The target is a thioesterase from Xanthomonadales.

Target sequence: MTIRDRRAVHNHLGTVHAIALCAMAELAAGLLAEAGLPAAMRWIPRGMSVEYLAKARGRMRATATFAEPPRVAAEGYTLPVEVVVVDPAGTAVLHARIAMWVSPRPRLGG

Starting binder sequence: PEIEKKLSKLAEKVLEELFENGFDRDSEEYRELLRELRKAAREMAKDGERPEEFSIEASFPVG

Modelled complex:
């Protein structure tokens, strides 16, 4: 998704904030996966569902949580990550659910 | 300094770079910052417990 028109950005502030919120949610989920998965496993995002709940203003806090415990597995599996973004008042502005495809790392040693 | 504090600061810089470049995920500056952030996250996992949740903070520009 790209920003194609600076005037459209001003006229659609909610649209720019939605793109930015999605990017923030993806980043939070990716960091959780990077730090939280067992070393033997790798991850890629496979999909994302998003609910835009309120206008985003100010400093946002995104919290990503594994919907179920990550595990070591011989085959790939889907691991959902839920993300909630809140504003400074604690109001939820976005909820996302990101489907991570988690699979064994290749044996090539890196 | 605490790795979590460093991660939050780096995450904000990553998002700021992305916003300033019109969400260009291929920019060299964005990719470098993202790589640094992901490396720091891996170091956090090696240093202790694997997190079950993770938070970042960032300010959004206002029009």
């Amino acid at each position: 998704m790209t920003i194609r028109d600076r005037r459209a950005v001003h006229n659609h502030l909610g649209t720019v904030h939605a793109i930015a919120l999605c990017a923030m949610a993806e980043l939070a989920a990716g960091l959780l996966a990077e730090a939280g998965l067992p070393a033997a496993m790798r991850w890629i995002p496979r999909g994302m569902s998003v609910e835009y709940l309120a206008k985003a203003r100010g400093r946002m806090r995104a919290t990503a949580t594994f919907a179920e415990p990550p595990r070591v597995a011989a085959e790939g599996y889907t691991l959902p990550v839920e993300v909630v973004v809140v504003d400074p008042a604690g109001t939820a502005v976005l909820h996302a659910r990101i489907a991570m495809w988690v699979s064994p790392r290749p044996r090539l040693g890196g | 300094p605490e790795i979590e504090k460093k991660l939050s600061k780096l995450a904000e810089k990553v998002l700021e770079e992305l916003f300033e470049n019109g969400f260009d995920r291929d920019s060299e500056e964005y990719r470098e910052l993202l790589r640094e952030l992901r490396k720091a996250a891996r170091e956090m996992a090696k240093d202790g417990e694997r997190p079950e949740e993770f938070s970042i903070e960032a300010s959004f520009p206002v029009g």

All structures and changes in binding described here were predicted by a computational model, not measured.

## Round 1: Helix 2 and the strand

The binder received L34F, S55T and E57S. Its Leu34, in helix 2, had only grazed target Leu27. On its strand, Ser55 had lain against target Arg61 and hydrogen-bonded to Thr63, while Glu57 had formed salt bridges with target Arg59 and Arg61.

The combination was predicted to be strongly deleterious, and the starting binder remained the working design. Phe34 reached target Leu27 and Thr55 kept the serine's contacts, but Ser57 was short and uncharged and lost the salt bridges. That was the most visible cost, though it could not be established as the cause.

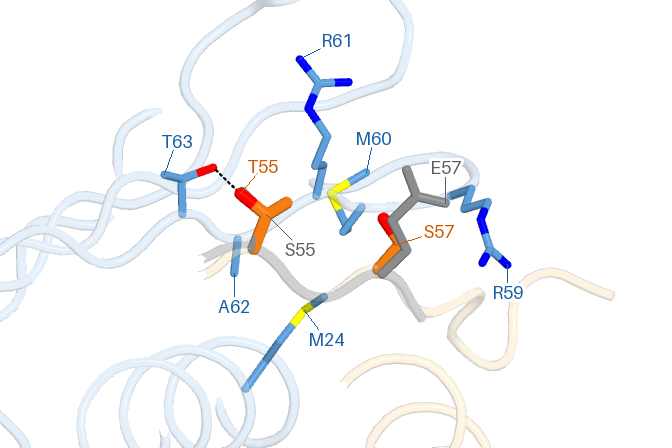
Binder mutations E57S and S55T near target Arg59, Arg61 and Thr63, with old side chains gray, new ones orange and target residues blue. Each close-up shows one of several predicted models, with close polar atoms joined by dashes; a bond that most other predictions lack is treated as absent in the text.

## Round 2: Exchanging polar and nonpolar residues

Next came A41L, I56Q and E57F. Binder Ala41 had touched target Glu34, Ile56 had rested on target Met24, Leu27 and Ala28, and Glu57 had paired with the two arginines.

These mutations were predicted to weaken binding and were dropped. Leu41 added target Leu31 and Ala35, Phe57 lay against the arginines without pairing charges, and Gln56 hydrogen-bonded to the backbone of target Met24. Placing a polar amide on a hydrophobic patch may have cost more than that bond repaid.

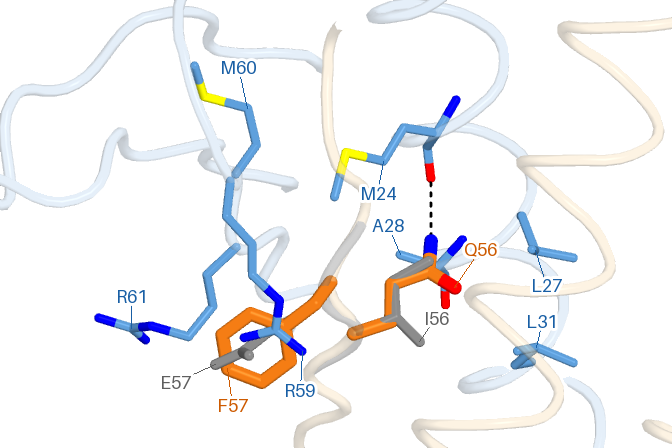
I56Q and E57F near target Met24, Leu27, Ala28, Arg59 and Arg61.

## Round 3: Around the loops

This round combined F23L, L34Q, E53D and P61N. In the binder, Phe23 had covered target Ile19 and Ala20, Leu34 had skimmed target Leu27, Glu53 had met target Thr65, and Pro61's backbone had hydrogen-bonded to target His17.

The set was predicted to be deleterious and was not kept. Gln34 and Asp53 behaved much like their predecessors, but Leu23 made no lasting contact and Asn61 lost the hydrogen bond. Either loop change could have been responsible.

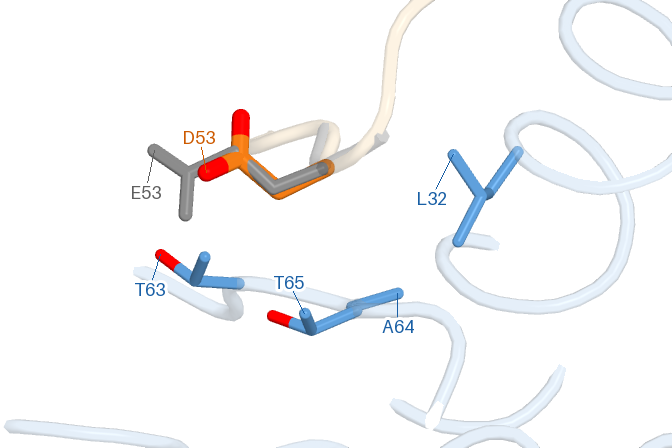
E53D beside target Thr63, Ala64 and Thr65.

## Round 4: Consecutive strand positions

I56F, E57S and A58T changed the middle of the binder's strand. Ile56 had faced target Met24, Leu27 and Ala28, Glu57 had bridged to target Arg59 and Arg61, and Ala58 had shared a backbone hydrogen bond with target Met60.

The variant was predicted to strengthen binding and became the working design. Phe56 covered the same patch with a larger ring, and Thr58 added contact with target Met24; both preserved the backbone pairing. Fuller hydrophobic packing was the likely benefit. Ser57 now lay against both arginines, so the salt bridges were dispensable in this setting.

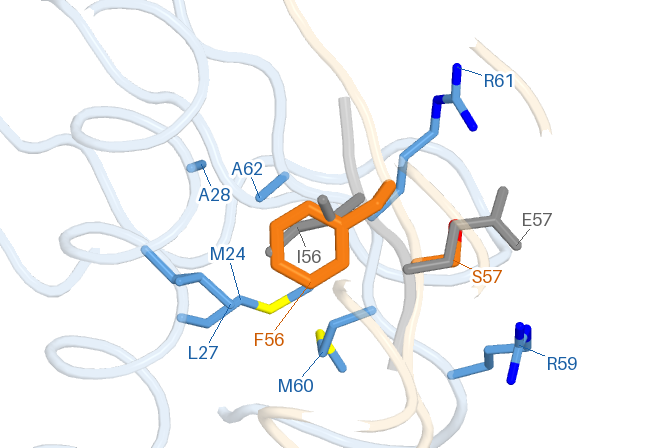
I56F and E57S with target Met24, Leu27, Ala28, Arg59 and Arg61.

## Round 5: Helix 1 and the tail

The mutations were L15M, S59H and G63Q. Binder Leu15 had nestled against target Ala23, Met24 and Leu27, Ser59 had only brushed target Gly58 and Arg59, and Gly63 had no regular partner.

Together they were predicted to be beneficial, and all were carried forward. Met15 kept the leucine's partners, His59 stayed peripheral, and Gln63 came just within reach of target His17. Flexible methionine may have fitted better, but the contacts did not clearly explain the gain.

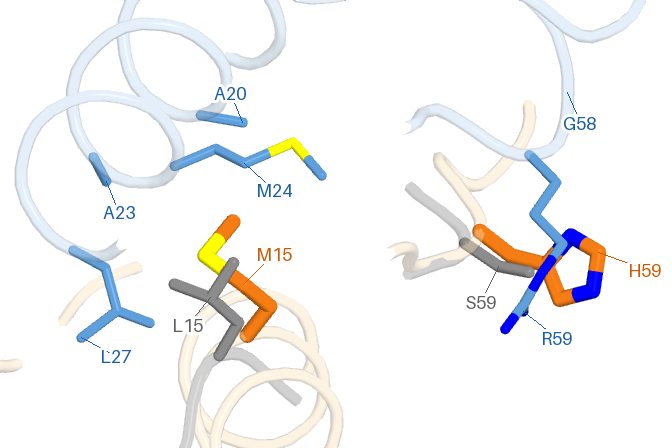
L15M and S59H near target Ala23, Met24, Leu27, Gly58 and Arg59.

## Round 6: The helix 2 leucines

L34F and L37A were joined by E53H. Binder Leu34 had lain at the fringe of target Leu27, Leu37 had pressed against target Leu27 and Leu31, and Glu53 had touched target Thr65.

Binding was predicted to weaken sharply, so the working design stood. None of the new side chains made firm contact. In helix 1, binder Glu12 lost its salt bridge to target Arg59, and Met15 left target Ala23 and Met24. The damage may have come from this combined rearrangement rather than any one substitution.

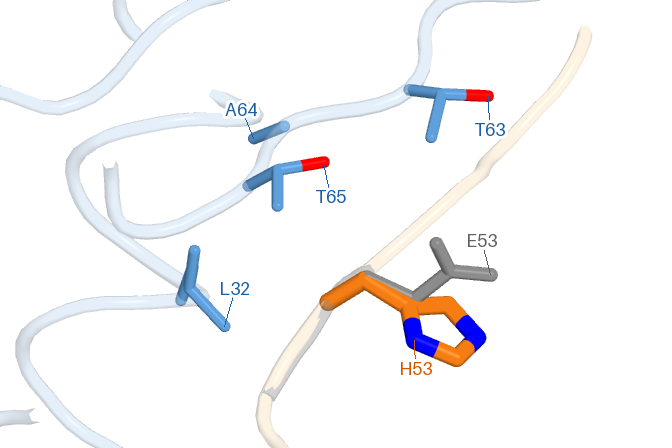
E53H near target Leu32, Ala64 and Thr65.

## Round 7: Charge at the strand's start

E52K and E53K reversed two binder charges, and H59S restored a serine. Glu52 had hovered near target Phe66 and its neighbors, Glu53 had contacted target Thr65, and His59 had lightly met target Gly58 and Arg59.

The change was predicted to be neutral and was not adopted. Lys52 formed a backbone hydrogen bond with target Phe66, Lys53 still touched target Thr65, and Ser59 hydrogen-bonded to target Arg59. Negative charge did not appear essential at binder positions 52 and 53.

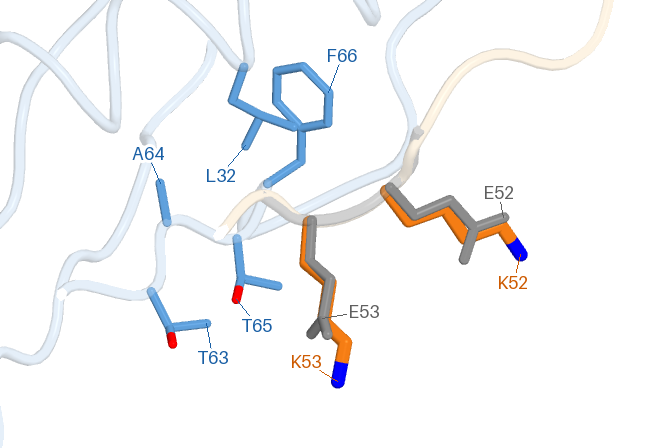
E53K and E52K alongside target Thr65 and Phe66.

## Round 8: Both helices and the strand

This variant carried A11R, L37V and E53Q. Binder Ala11 had sat just off target Leu27 and Leu31, Leu37 had engaged both, and Glu53 had rested on target Thr65.

A large weakening of binding was predicted, and the variant was discarded. Arg11 gained no firm partner, Val37 held only target Leu31, and Gln53 moved to target Thr63. Binder Met15 lost target Ala23 and Leu27, perhaps because a bulky, charged arginine beside the hydrophobic patch disturbed helix 1.

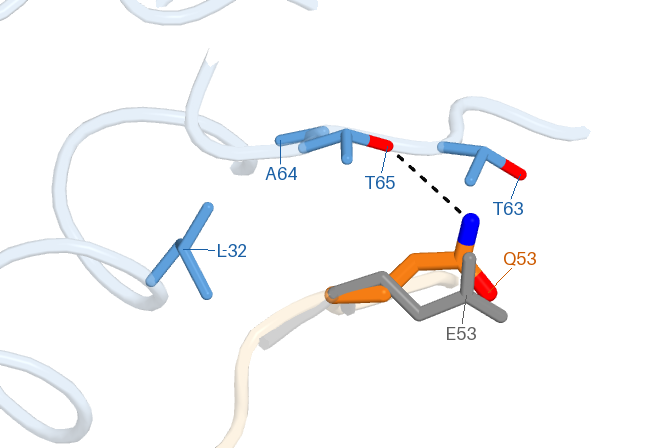
E53Q near target Thr63 and Thr65.

## Round 9: The helices and the strand's entry

K9E, L37A, E52P and S55T came together. Binder Lys9 had made no lasting contact, Leu37 had touched target Leu27 and Leu31, Glu52 had been loosely near target Phe66, and Ser55 had hydrogen-bonded to target Thr63.

This set was predicted to be beneficial and became the working design. Glu9 stayed clear of the target, and Ala37 retained target Leu31. Pro52 made a backbone hydrogen bond with target Phe66, while Thr55 kept the serine's bond and added target Arg61. Proline restricts the backbone and threonine favors strands, so they may have steadied the pairing. L37A and S55T had each appeared in a much poorer variant, a reminder that a group's result does not judge each member.

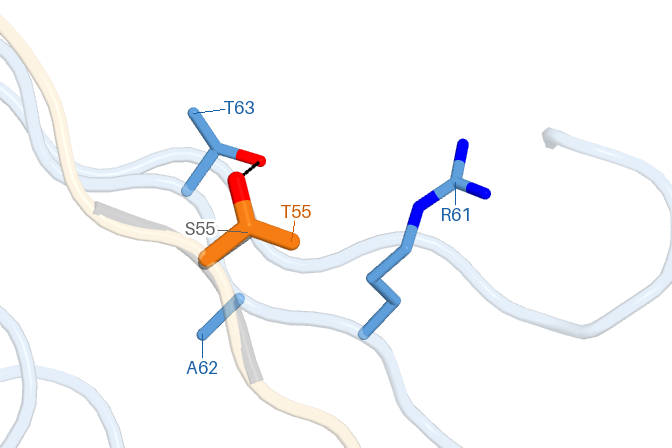
S55T beside target Arg61, Ala62 and Thr63.

## Round 10: Moving aromatic rings

The binder took A11I, F23Y, A37Y and F60V. Ala11 had been marginal to target Leu27 and Leu31, Phe23 had covered target Ile19, Ala20 and Ala23, and Ala37 had met target Leu31. Phe60 had filled a site lined by target His17, Ala20, Leu21, Met24, Ala56 and Met60.

The result was predicted to be highly deleterious and was set aside. Ile11 made no contact, Tyr23 lost target Ala23, and Tyr37 hydrogen-bonded to the backbone of target Leu27. Val60 reached only target Met60, and leaving that site largely empty was probably the main cost.

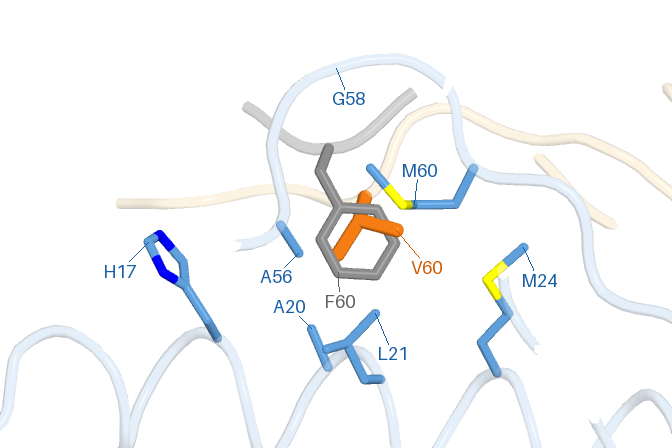
F60V among target His17, Ala20, Leu21, Met24 and Met60.

## Round 11: Leucine at position 60

F60L was tested with L7I, D24F and T55V. Binder Phe60 had occupied the site around target Leu21, Leu7 had touched target Leu31, Asp24 had no partner, and Thr55 had hydrogen-bonded to target Thr63.

These were predicted to weaken binding greatly and were not retained. Ile7 kept its contact, Phe24 found none, and Val55 lacked the hydroxyl for the bond. Leu60 reached much of the site, but the binder shifted and helix 1 lost contacts around Glu12 and Met15. Leucine may have been an inadequate substitute for the flat ring.

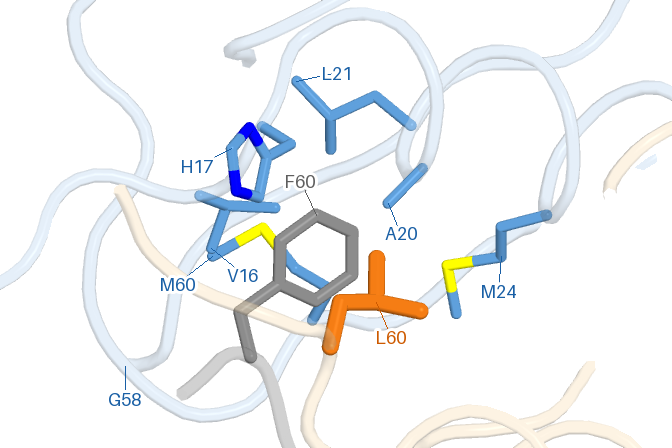
F60L among target Val16, Ala20, Leu21, Met24 and Met60.

## Round 12: Side-chain size along helix 2

L34F and E53H returned with A41G. Binder Leu34 had grazed target Leu27, Glu53 had touched target Thr65, and Ala41 had fitted against target Glu34 and Ala35.

Weaker binding was predicted, leaving the working design unchanged. Phe34 now spread from target Leu27 to Trp43 and His53 met target Thr63, but Gly41 made little contact, and binder Leu7 and Ala37 both left target Leu31. The ring's gains apparently did not offset these losses, and glycine may also have destabilized the helix.

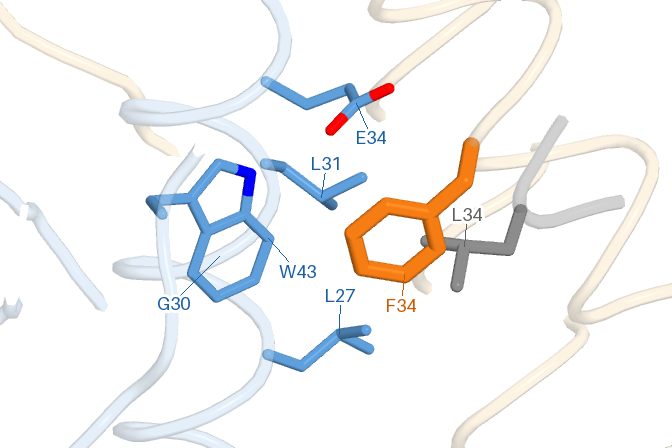
L34F near target Leu27, Leu31, Glu34 and Trp43, with the old binder laid onto the new pose.

## Round 13: Positions 15 and 54

This round made M15Q, N21Q, E53D and F54W. Binder Met15 had contacted target Ala23, Met24 and Leu27, Asn21 nothing consistently, Glu53 target Thr65, and Phe54 target Ala28, Leu31 and Leu32.

The variant was predicted to be severely deleterious and was dropped. The model could not place it reliably, so new contacts could not be read. Polar Gln15 or oversized Trp54 could each have disrupted hydrophobic packing.

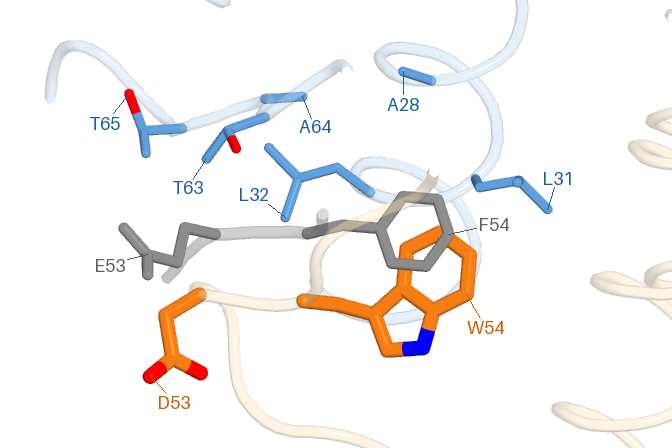
F54W and E53D near target Ala28, Leu31, Leu32 and Thr65.

## Round 14: The helix 2 alanines

A37D and A41F accompanied E12Q. Binder Ala37 had faced target Leu31, Ala41 had met target Glu34 and Ala35, and Glu12 had formed a salt bridge with target Arg59.

Binding was predicted to weaken substantially, and none was kept. Gln12 lost the salt bridge, Asp37 hardly reached target Leu31, and Phe41 added that leucine to the alanine's partners. Charge beside a hydrophobic residue, extra bulk between helices and the missing ion pair were all plausible costs.

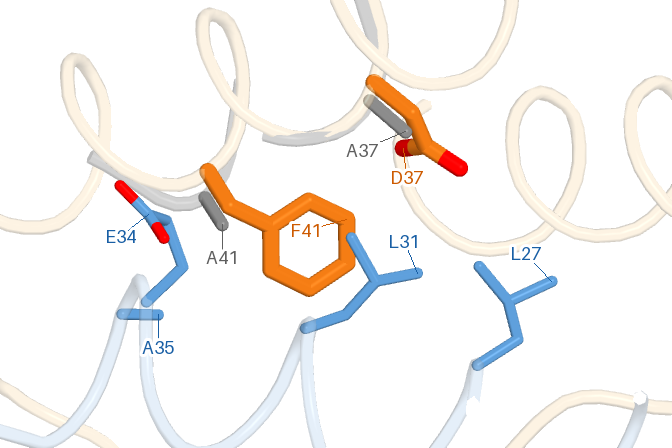
A41F and A37D against target Leu31, Glu34 and Ala35.

## Round 15: Position 34 in new company

L34F was combined with P1S and E28P. Binder Leu34 had only brushed target Leu27, while Pro1 and Glu28 had no lasting target contacts.

The effect was predicted to be neutral, and the working design stayed. Ser1 and Pro28 remained off the interface, Phe34 settled against target Leu27, and binder Arg38 lost target Trp43. This cleaner test suggested that L34F alone did not explain the earlier losses.

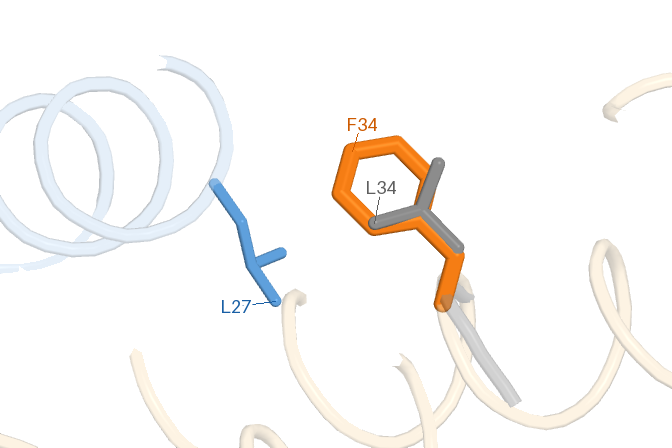
L34F beside target Leu27.

## Round 16: Longer, flexible side chains

The mutations were A41K, F56M and H59Q. Binder Ala41 had touched target Glu34 and Ala35, Phe56 had covered target Met24, Leu27 and Ala28, and His59 had by now gained a hydrogen bond to target Arg59.

They were predicted to be strongly deleterious and were abandoned. Met56 kept the ring's partners, but Gln59 lost the hydrogen bond. Lys41 bonded to the backbone of target Glu34 yet approached target Arg105, so repulsion may have added to the cost of a slimmer residue at 56.

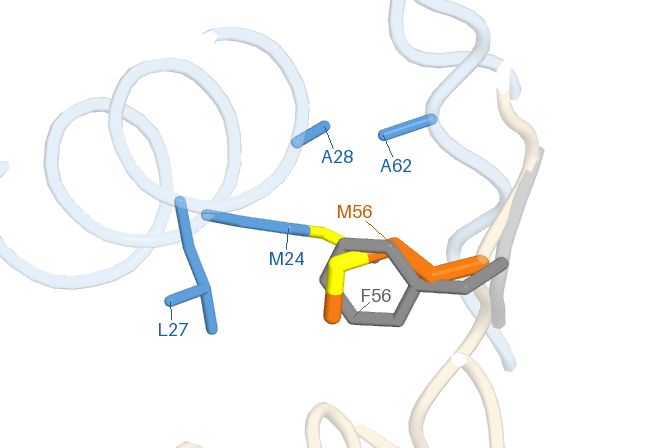
F56M with target Met24, Leu27, Ala28 and Ala62.

## Round 17: A ring in helix 1

M15F came with K6R and R50P. Binder Met15 had lain against target Ala23, Met24 and Leu27, Lys6 had been unengaged, and Arg50 had rested on target Gly36 and Pro38.

The prediction was for much weaker binding, so the working design held. No trustworthy binding geometry emerged. A rigid ring may not have fitted where leucine and methionine had, although proline could also have distorted the loop.

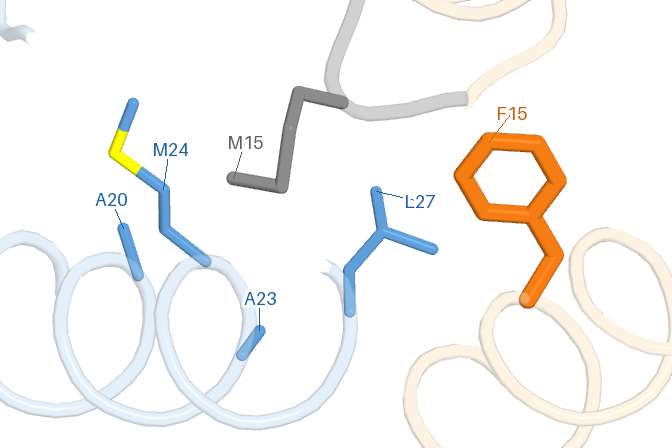
M15F near target Ala23, Met24 and Leu27, with the variant laid onto the earlier design's pose.

## Round 18: Around target Leu27

V14I, M15S and F56I altered binder residues that had all touched target Leu27. Met15 had also reached target Ala23 and Met24, and Phe56 target Met24 and Ala28.

The trio was predicted to weaken binding markedly and was not adopted. Ile14 gained target Ala23, but Ser15 made no contact, Ile56 lost target Met24, and the binder changed position. Shrinking two neighboring side chains probably left the center underfilled.

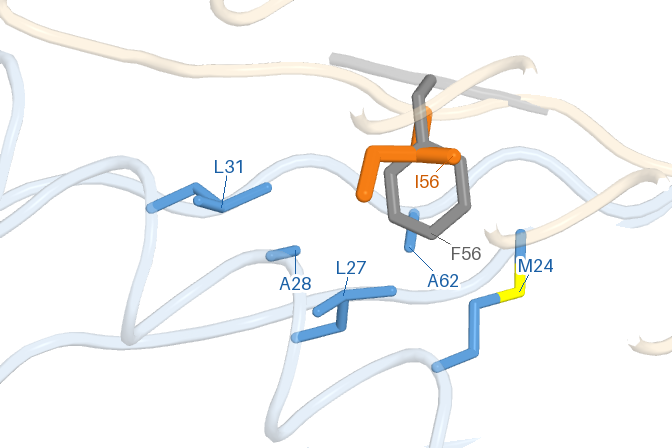
F56I near target Met24, Leu27 and Ala28.

## Round 19: Two arginines and a threonine

R42E and R50P were combined with T55S. Binder Arg42 had formed a salt bridge with target Glu34, Arg50 had touched target Gly36 and Pro38, and Thr55 had contacted target Arg61 and hydrogen-bonded to Thr63.

The combination was predicted to be deleterious and was dropped. Pro50 kept only target Gly36, and Ser55 only touched target Thr63. Glu42 replaced an attraction to target Glu34 with like charges, a likely contributor.

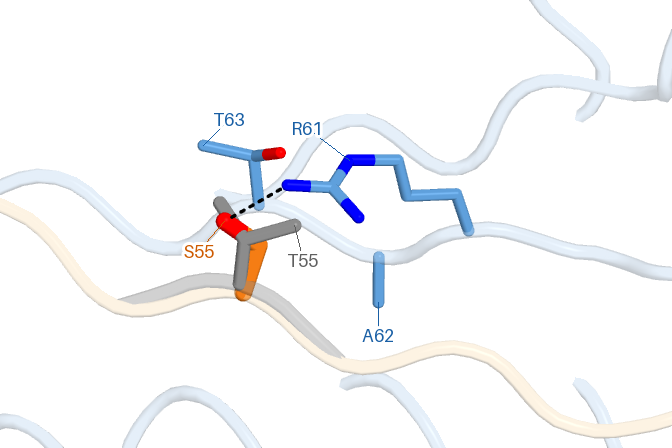
T55S beside target Arg61 and Thr63.

## What the predictions favored

The best design overall came from round 9 and was predicted to bind far more strongly than the start, with a confidently modelled interface. It carried K9E, L15M, L37A, E52P, S55T, I56F, E57S, A58T, S59H and G63Q.

Final binder sequence: PEIEKKLSELAEKVMEELFENGFDRDSEEYRELLREARKAAREMAKDGERPPEFTFSTHFPVQ

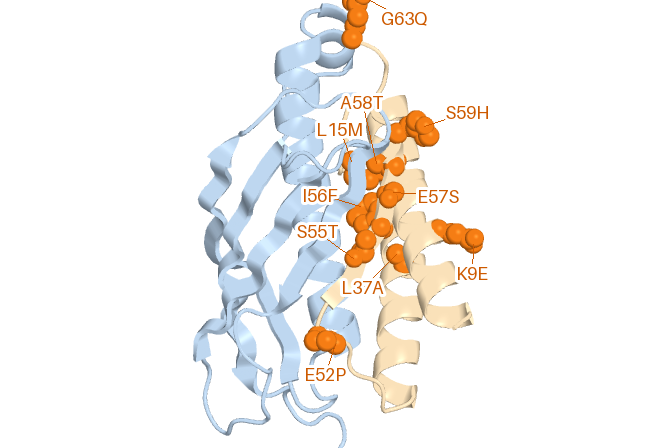
The final complex, with the target pale blue, the binder pale orange and side chains that differ from the start as orange spheres.

Because mutations came in groups, these preferences were inferences. The predictions favored a binder strand paired by backbone hydrogen bonds with target Gly58 to Phe66, with Pro52 at its entry and threonines at 55 and 58. Binder Phe54, Phe56 and Phe60 covered the hydrophobic surface from target Ala20 to Leu32, and variants replacing any of them in the working design fared worse.

On the binder's helices, the predictions favored a medium-sized hydrophobic residue, such as methionine, at 15, and small alanines at 37 and 41 against target Leu31 and Ala35. Phe23 covered target Ile19 and Ala20. Around this center, binder Glu12, Arg25 and Arg42 complemented target Arg59, Glu26 and Glu34, respectively, while binder positions 52, 53 and 57 did not need negative charge.

The features to avoid were polar residues at binder positions 15 and 56, a smaller side chain at 60, bulk or charge at 41, and an acid facing target Glu34. Added contacts tended not to help when helix 1 lost its hold on the hydrophobic patch around target Ala23, Met24 and Leu27.